The target is an iron-sulfur cluster assembly accessory protein from Chloroflexota.

Target sequence: MAETPTVEPIVRFTDEAYAKLSEIISGHANPVAGLRLQITSREGGQFHHLLSLVEDGAQAEGDLKIEAGDICVFTDQRSAPYLRNVEVHYFEEGDERGLEFRNPNPLWTDPREFQIQDLFDQFINPQISAHGGRIELIAVEGRTAYVEFSGGCVGCGMINVTLQQGVEVAVKENVPDIDQIVDATDHNSGTNPYYQPSKK

Starting nanobody, numbered sequentially along the chain: EVKLVESGGGLVQPGGSLRLSCAASGSISETYFMGWYRQTPGKQRDLVADIRGNGSTNYGDSVKGRFTISRDNTKNTVYLQMNSLKPEDTAVYYCYGMFENFRLYWGQGTQVTVSS

The two are predicted to dock like this:
Amino acid sequence: MAETPTVEPIVRFTDEAYAKLSEIISGHANPVAGLRLQITSREGGQFHHLLSLVEDGAQAEGDLKIEAGDICVFTDQRSAPYLRNVEVHYFEEGDERGLEFRNPNPLWTDPREFQIQDLFDQFINPQISAHGGRIELIAVEGRTAYVEFSGGCVGCGMINVTLQQGVEVAVKENVPDIDQIVDATDHNSGTNPYYQPSKK
Amino acid sequence: EVKLVESGGGLVQPGGSLRLSCAASGSISETYFMGWYRQTPGKQRDLVADIRGNGSTNYGDSVKGRFTISRDNTKNTVYLQMNSLKPEDTAVYYCYGMFENFRLYWGQGTQVTVSS
């Protein structure tokens, strides 16, 4: 039987990172199940990561377990495709100390995703930022763009619907092969793999 | 973003005592540890003391037995009780802490001077 290649999230810790994280885990007030690693944005043309402790019994519903050696690591489904061969390092350079994430993955795997985010950054986000609002792309699947609205623009239902409809027109006019926009908080748009009940 | 603000520094004679405080503010969901480093001109910052989430503490060798770190019930303020102060304890004392995303934050520092 031929070996089928798999693309699974794999995270590695340098010796320095493993030592520091193990120290923090052992010093934590409650038992720790592992760490959670997420991609939170691509702002500025680079991945932004969030690493946090997961206490026993606090694993998020729908999280995936990542191959990471002796420390259990979890992630959400939106992050998993972008966490292949990520190396986590802990640095101490003079007075600066922290985690470094060496992430070799492409920022986007579908060319339409870059086009949509660029449209948001150049034309949509400048206009809505006056109200503290922002839109970010999560992913394109099929002919649907999944997005997340945040900030002050998410407070009024009618305004949010009008904004989403305006964004949908702009995307359809400028990006090939996209038929609709689905907000991550919208559980009523058929199957939404990126549903989040409310952003907090 | 987390902001650390120190207080309690000053001038004291050898053998005297001071108590430093450091309050963390901002969006804080997790505090992994907080503590103190100190720095004399031209040198790197040295560990003085820290306290972890489970209450365990570490001390630098030169201050063990003389300094005590503690924290309040919210775990967002730490105190450093410094007793039996010596001239070599003269330094800028920096609060530091590690919070969510394992990012280390530093305060602005407070001067402690031990001189007769």

Every structure and change in binding described here is a computed prediction, not a measurement.

Q: The binder's Asn101, in CDR3, rests against target Leu50 and hydrogen-bonds to the target backbone at His49 and Leu51. Does Asn101Trp help or hurt?

A: It helps predicted binding, and this design becomes the baseline. Trp101 gives up those hydrogen bonds but touches target Leu50, Ser52, Tyr194 and Pro197. The wider reach of its ring probably repays the loss.

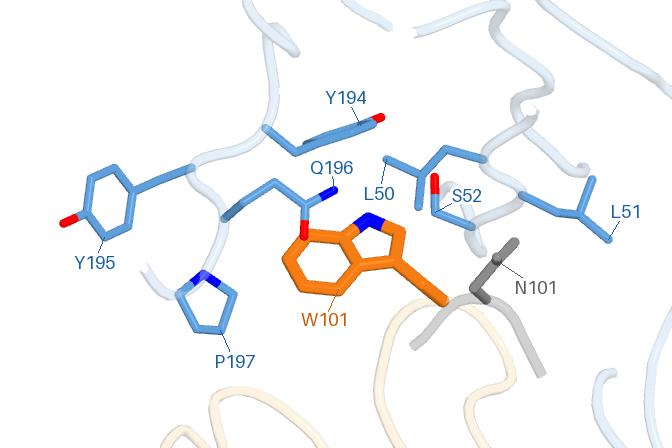
Asn101Trp beside target Leu50, Ser52, Tyr194 and Pro197, with the old side chain gray, the new one orange and target residues blue. Dashes in these pictures mark polar contacts in a single prediction; some don't hold up in repeat predictions, and the text doesn't count them.

Q: Binder Trp101 now spans target Leu50, Ser52, Tyr194 and Pro197. Does Trp101Ile make the binder stickier?

A: No, it is predicted to be far less sticky. The binder cannot be placed reliably, so there are no new contacts to interpret. Hydrophobicity alone seems insufficient here.

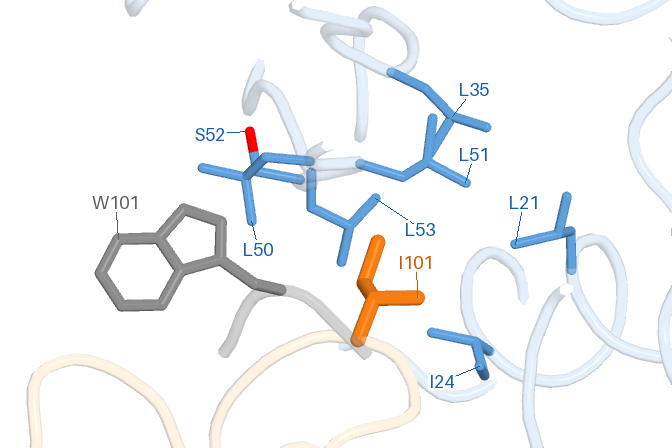
Trp101Ile with target Leu50, Leu51 and Ser52.

Q: In CDR1, binder Glu30 touches and hydrogen-bonds to target His28, near the like-charged Glu55, while Trp101 covers the target's Leu50 patch. After Glu30Asp/Trp101Asn, does binding go down?

A: Yes, predicted binding falls, and the baseline keeps Glu30 and Trp101. The shorter Asp30 loses target His28 but remains near Glu55, and Asn101 finds no lasting partner. Either loss could be responsible.

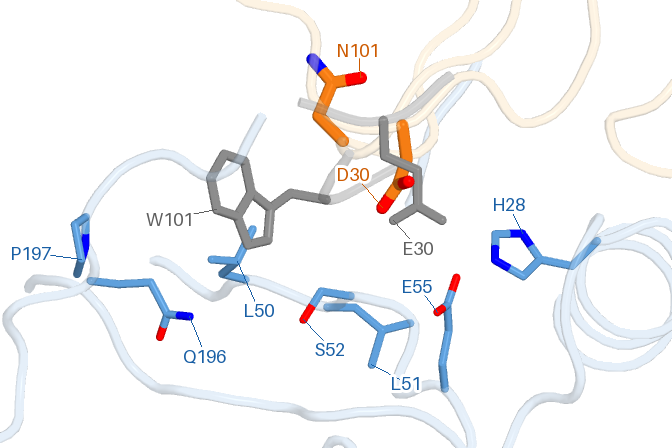
Glu30Asp/Trp101Asn with target His28, Glu55, Leu50 and Pro197.

Q: Binder Gly53, in CDR2, makes a backbone-to-backbone hydrogen bond with target Gly27. Does Gly53Trp help or hurt?

A: It hurts predicted binding badly, and no dependable bound arrangement emerges. Where two backbones approach this closely, a large ring may not fit, or the loop may need glycine's flexibility.

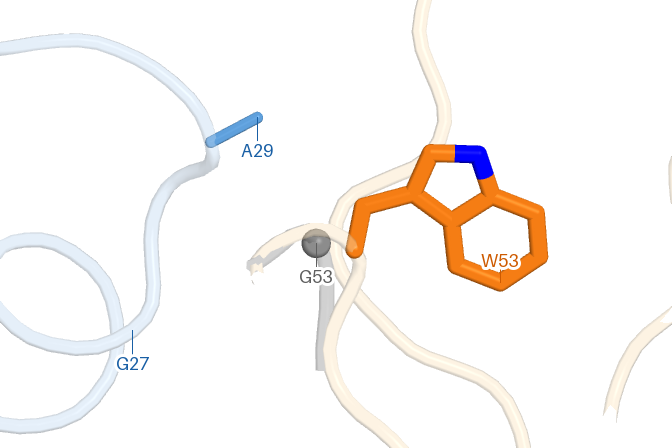
Gly53Trp laid onto the baseline's pose, near target Gly27 and Ala29.

Q: In CDR3, binder Tyr96 and Leu104 both lean on target Arg97, and Leu104 also meets target Gly98. Does Tyr96Glu/Leu104Asn make the binder stickier?

A: Yes, stickier in the prediction, and both mutations join Trp101 in the baseline. Glu96 forms a salt bridge with target Arg97, Asn104 still touches that arginine, and binder Arg103 picks up target Pro193. Polar partners plausibly suit the charged arginine, though this design cannot separate the two mutations.

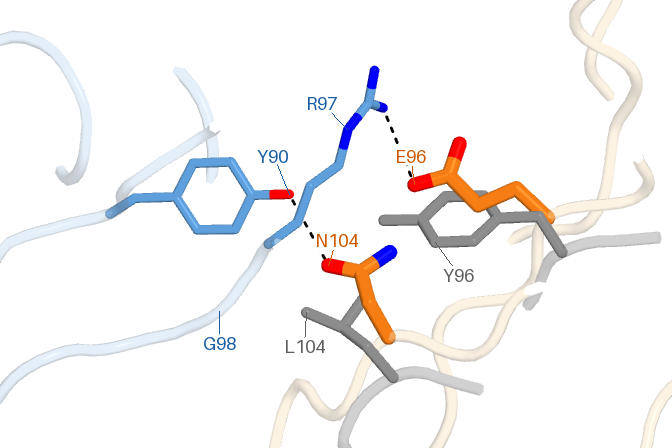
Tyr96Glu/Leu104Asn with target Tyr90, Arg97 and Gly98.

Q: Binder Glu96 holds that salt bridge, while Trp101 touches target Leu50, Ser52, Pro193 and Tyr194, with a backbone hydrogen bond to the last. After Glu96Tyr/Trp101Asn, does binding go down?

A: No, predicted binding goes up instead, giving a new baseline whose only difference from the start is Leu104Asn. Tyr96 lies against target Arg97 again, Asn101 touches target Leu50, and Asn104 gains a hydrogen bond to the backbone of Arg97. That bond may help, but the contacts do not fully explain the gain: binder Met98, Phe102 and Arg103 lose touch with target Ile24, Leu35 and Pro193, respectively.

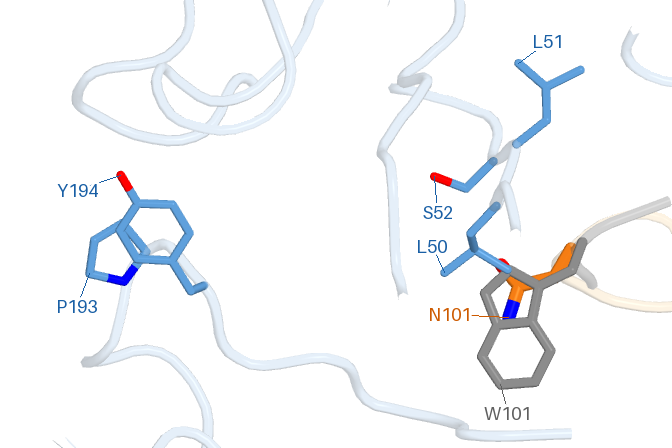
Trp101Asn with target Leu50, Ser52, Pro193 and Tyr194.

Q: Binder Phe33, in CDR1, sits against Ile24 on a target helix. Does Phe33Trp help or hurt?

A: It hurts modelled binding. Trp33 reaches target Lys20 and Glu23 as well as Ile24, and binder Met98 regains Ile24. The added contacts do not account for the decline, though the larger ring may fit awkwardly against the helix.

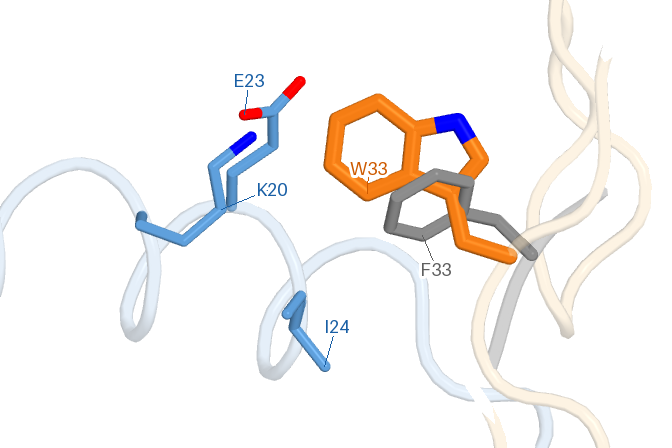
Phe33Trp with target Lys20, Glu23 and Ile24.

Q: Binder Tyr32, in CDR1, covers target Ile24 and Leu53, while Asn58, in CDR2, only grazes target Glu23. Does Tyr32Asp/Asn58Ser make the binder stickier?

A: No, it is expected to be much less sticky, and its position on the target becomes uncertain. Replacing a ring with a short acid beside two hydrophobic residues is the likelier cause, although Asn58Ser may contribute.

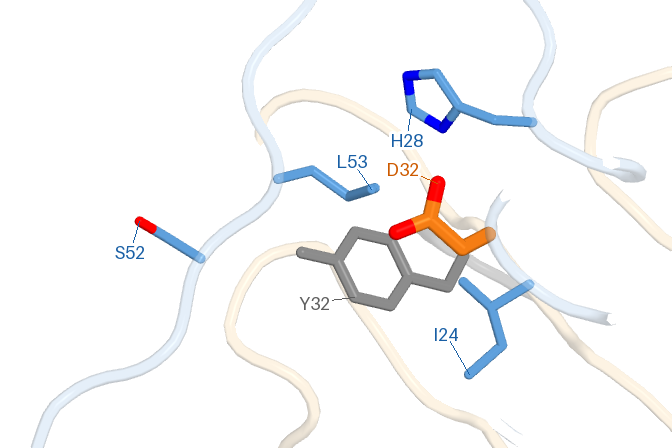
Tyr32Asp with target Ile24, His28 and Leu53.

Q: Binder Asn54, in CDR2, rests on target Gly27 and hydrogen-bonds to the backbone there and at Ser26. Binder Asn101 touches target Leu50. After Asn54Ser/Asn101Thr, does binding drop?

A: Yes, predicted binding drops steeply. Ser54 hydrogen-bonds to target Gly27 but loses the snug fit against it and the bond to Ser26, while Thr101 still meets target Leu50. A poorer hold on the helix end, or threonine's branching within CDR3, could be to blame.

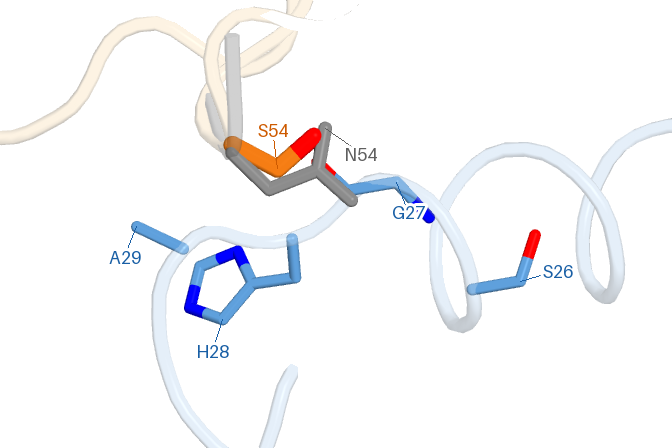
Asn54Ser with target Ser26, Gly27 and His28.

Q: The ring of binder Tyr32 lies across target Ile24 and Leu53. Does Tyr32Val help or hurt?

A: It hurts greatly in the prediction. Val32 keeps target Ile24 but no longer reaches Leu53, and binder Asn104 settles against target Arg97. Valine is hydrophobic, yet apparently too short to bridge the helix and the strand.

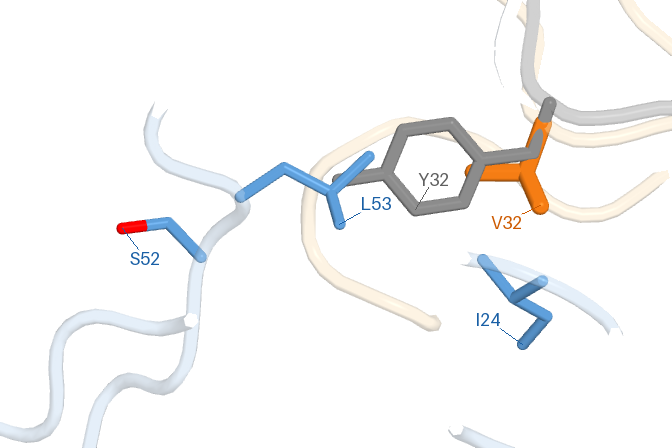
Tyr32Val with target Ile24, Ser52 and Leu53.

Q: With binder Tyr32 on target Ile24 and Leu53, and Gly53 bonded to the backbone of target Gly27, does Tyr32Phe/Gly53Tyr make the binder stickier?

A: No, far less sticky by prediction, with no trustworthy placement on the target. Phenylalanine preserves the ring at 32, so suspicion falls on bulk at 53, as with Gly53Trp. A role for the missing hydroxyl cannot be excluded.

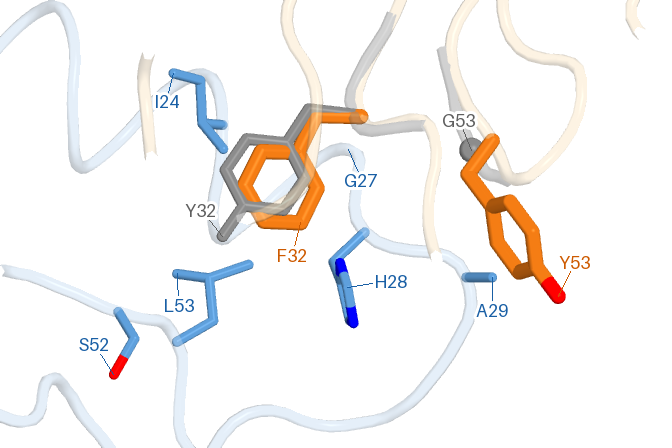
Tyr32Phe/Gly53Tyr laid onto the baseline's pose, near target Ile24, Gly27 and Leu53.

Q: Binder Asn101 rests against target Leu50. After Asn101Asp, does binding weaken?

A: Yes, computed binding weakens sharply. Asp101 makes no consistent contact, and binder Glu30 and Tyr96 stop pressing on target His28 and Arg97, although new contacts appear elsewhere. Aspartate is about the size of asparagine, so the likely problem is a negative charge beside a hydrophobic residue, or the loss of the amide's hydrogen-bond donor.

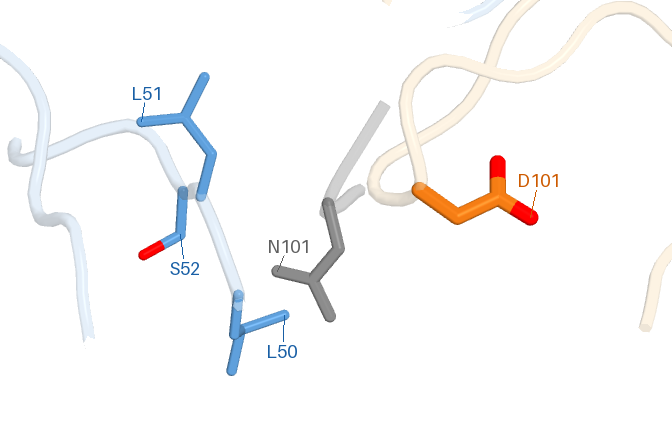
Asn101Asp with target Leu50, Leu51 and Ser52.

Q: Binder Tyr32 still bridges target Ile24 and Leu53 in the baseline. Does Tyr32Glu help or hurt?

A: It hurts predicted binding severely. Glu32 touches both residues and even hydrogen-bonds to target His28, while binder Glu30 stops resting on that histidine. Reach alone seems insufficient: a charged, flexible chain is probably a poor substitute for a ring on this hydrophobic surface.

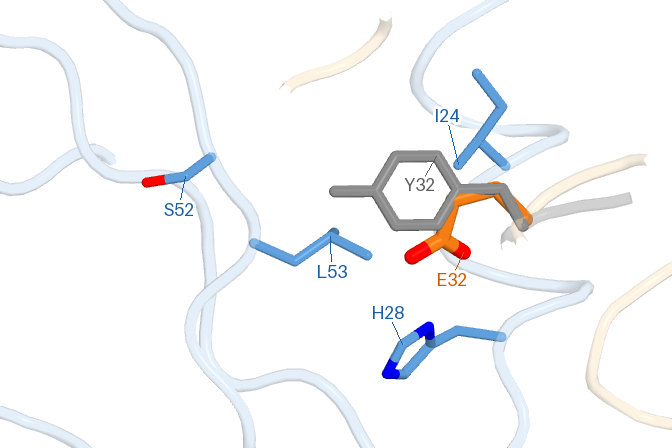
Tyr32Glu with target Ile24, His28 and Leu53.

Q: Binder Arg52, in CDR2, touches target Gly27 and forms a salt bridge with Glu23. Binder Phe102, in CDR3, nestles among target Leu21, Ile24, Leu51, Ser52, Leu53 and Leu99. Does Arg52Phe/Phe102Ser make the binder stickier?

A: No, it is modelled as far less sticky, and no reliable complex forms. The design removes both a charge pair and the ring filling a hydrophobic pocket, and either could explain the result.

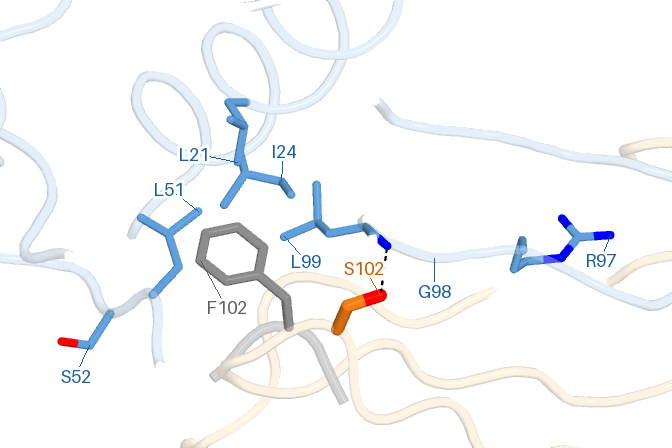
Phe102Ser with target Leu21, Ile24, Leu51 and Leu99.

Q: Binder Asn54 holds the target backbone at Ser26 and Gly27, and Phe102 fills that same pocket. After Asn54Ser/Phe102Leu, does binding go down?

A: Yes, predicted binding declines, so the baseline stands. Ser54 bonds only to target Gly27, and Leu102 meets target Lys20, Leu21, Ile24, Tyr90 and Leu99, leaving the Leu51 to Leu53 strand. The binder shifts, and its Tyr37 loses a hydrogen bond to target Arg97. Leucine may fill the pocket less well, but its effect cannot be separated from that of Ser54.

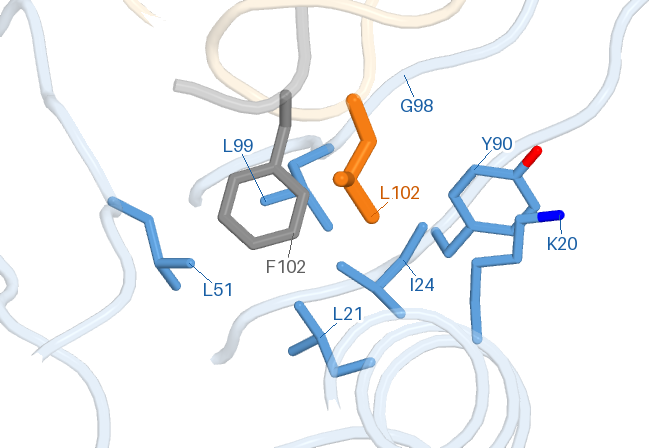
Phe102Leu with target Lys20, Leu21, Ile24, Tyr90 and Leu99.

The best design overall carries Leu104Asn alone. It is predicted to bind far better than the starting nanobody, with a confidently modelled interface.

Final sequence: EVKLVESGGGLVQPGGSLRLSCAASGSISETYFMGWYRQTPGKQRDLVADIRGNGSTNYGDSVKGRFTISRDNTKNTVYLQMNSLKPEDTAVYYCYGMFENFRNYWGQGTQVTVSS

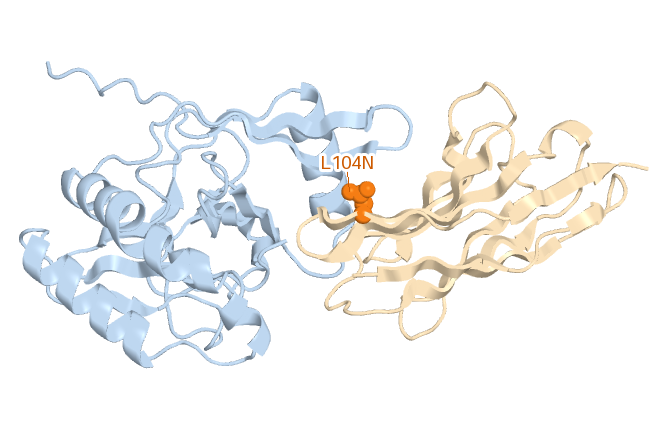
The final complex, with the target pale blue, the binder pale orange and the Leu104Asn side chain as orange spheres.

Q: What does this target want from a binder?

A: The predictions favor aromatic side chains on the hydrophobic surface around target Ile24 and Leu53: binder Phe102 in the pocket, Tyr32 bridging helix and strand, and Phe33 on the helix. Near the helix end, they favor Gly53 and Asn54 bonding to the target backbone, with Arg52 paired to target Glu23.

Around target Arg97, they prefer polar asparagine to leucine at binder position 104, probably for its hydrogen bond to the target backbone. Binder Tyr37, Tyr96 and Trp106 surround the same arginine, and Arg45 pairs with target Asp95. Binder position 101 accepts asparagine or tryptophan, while isoleucine and aspartate fare poorly.

The predictions argue against short or acidic residues at binder position 32, tryptophan at 33 and bulky rings at 53. Less certainly, because these mutations appear only in pairs, they also disfavor serine at 54, threonine at 101 and giving up the ring at 102.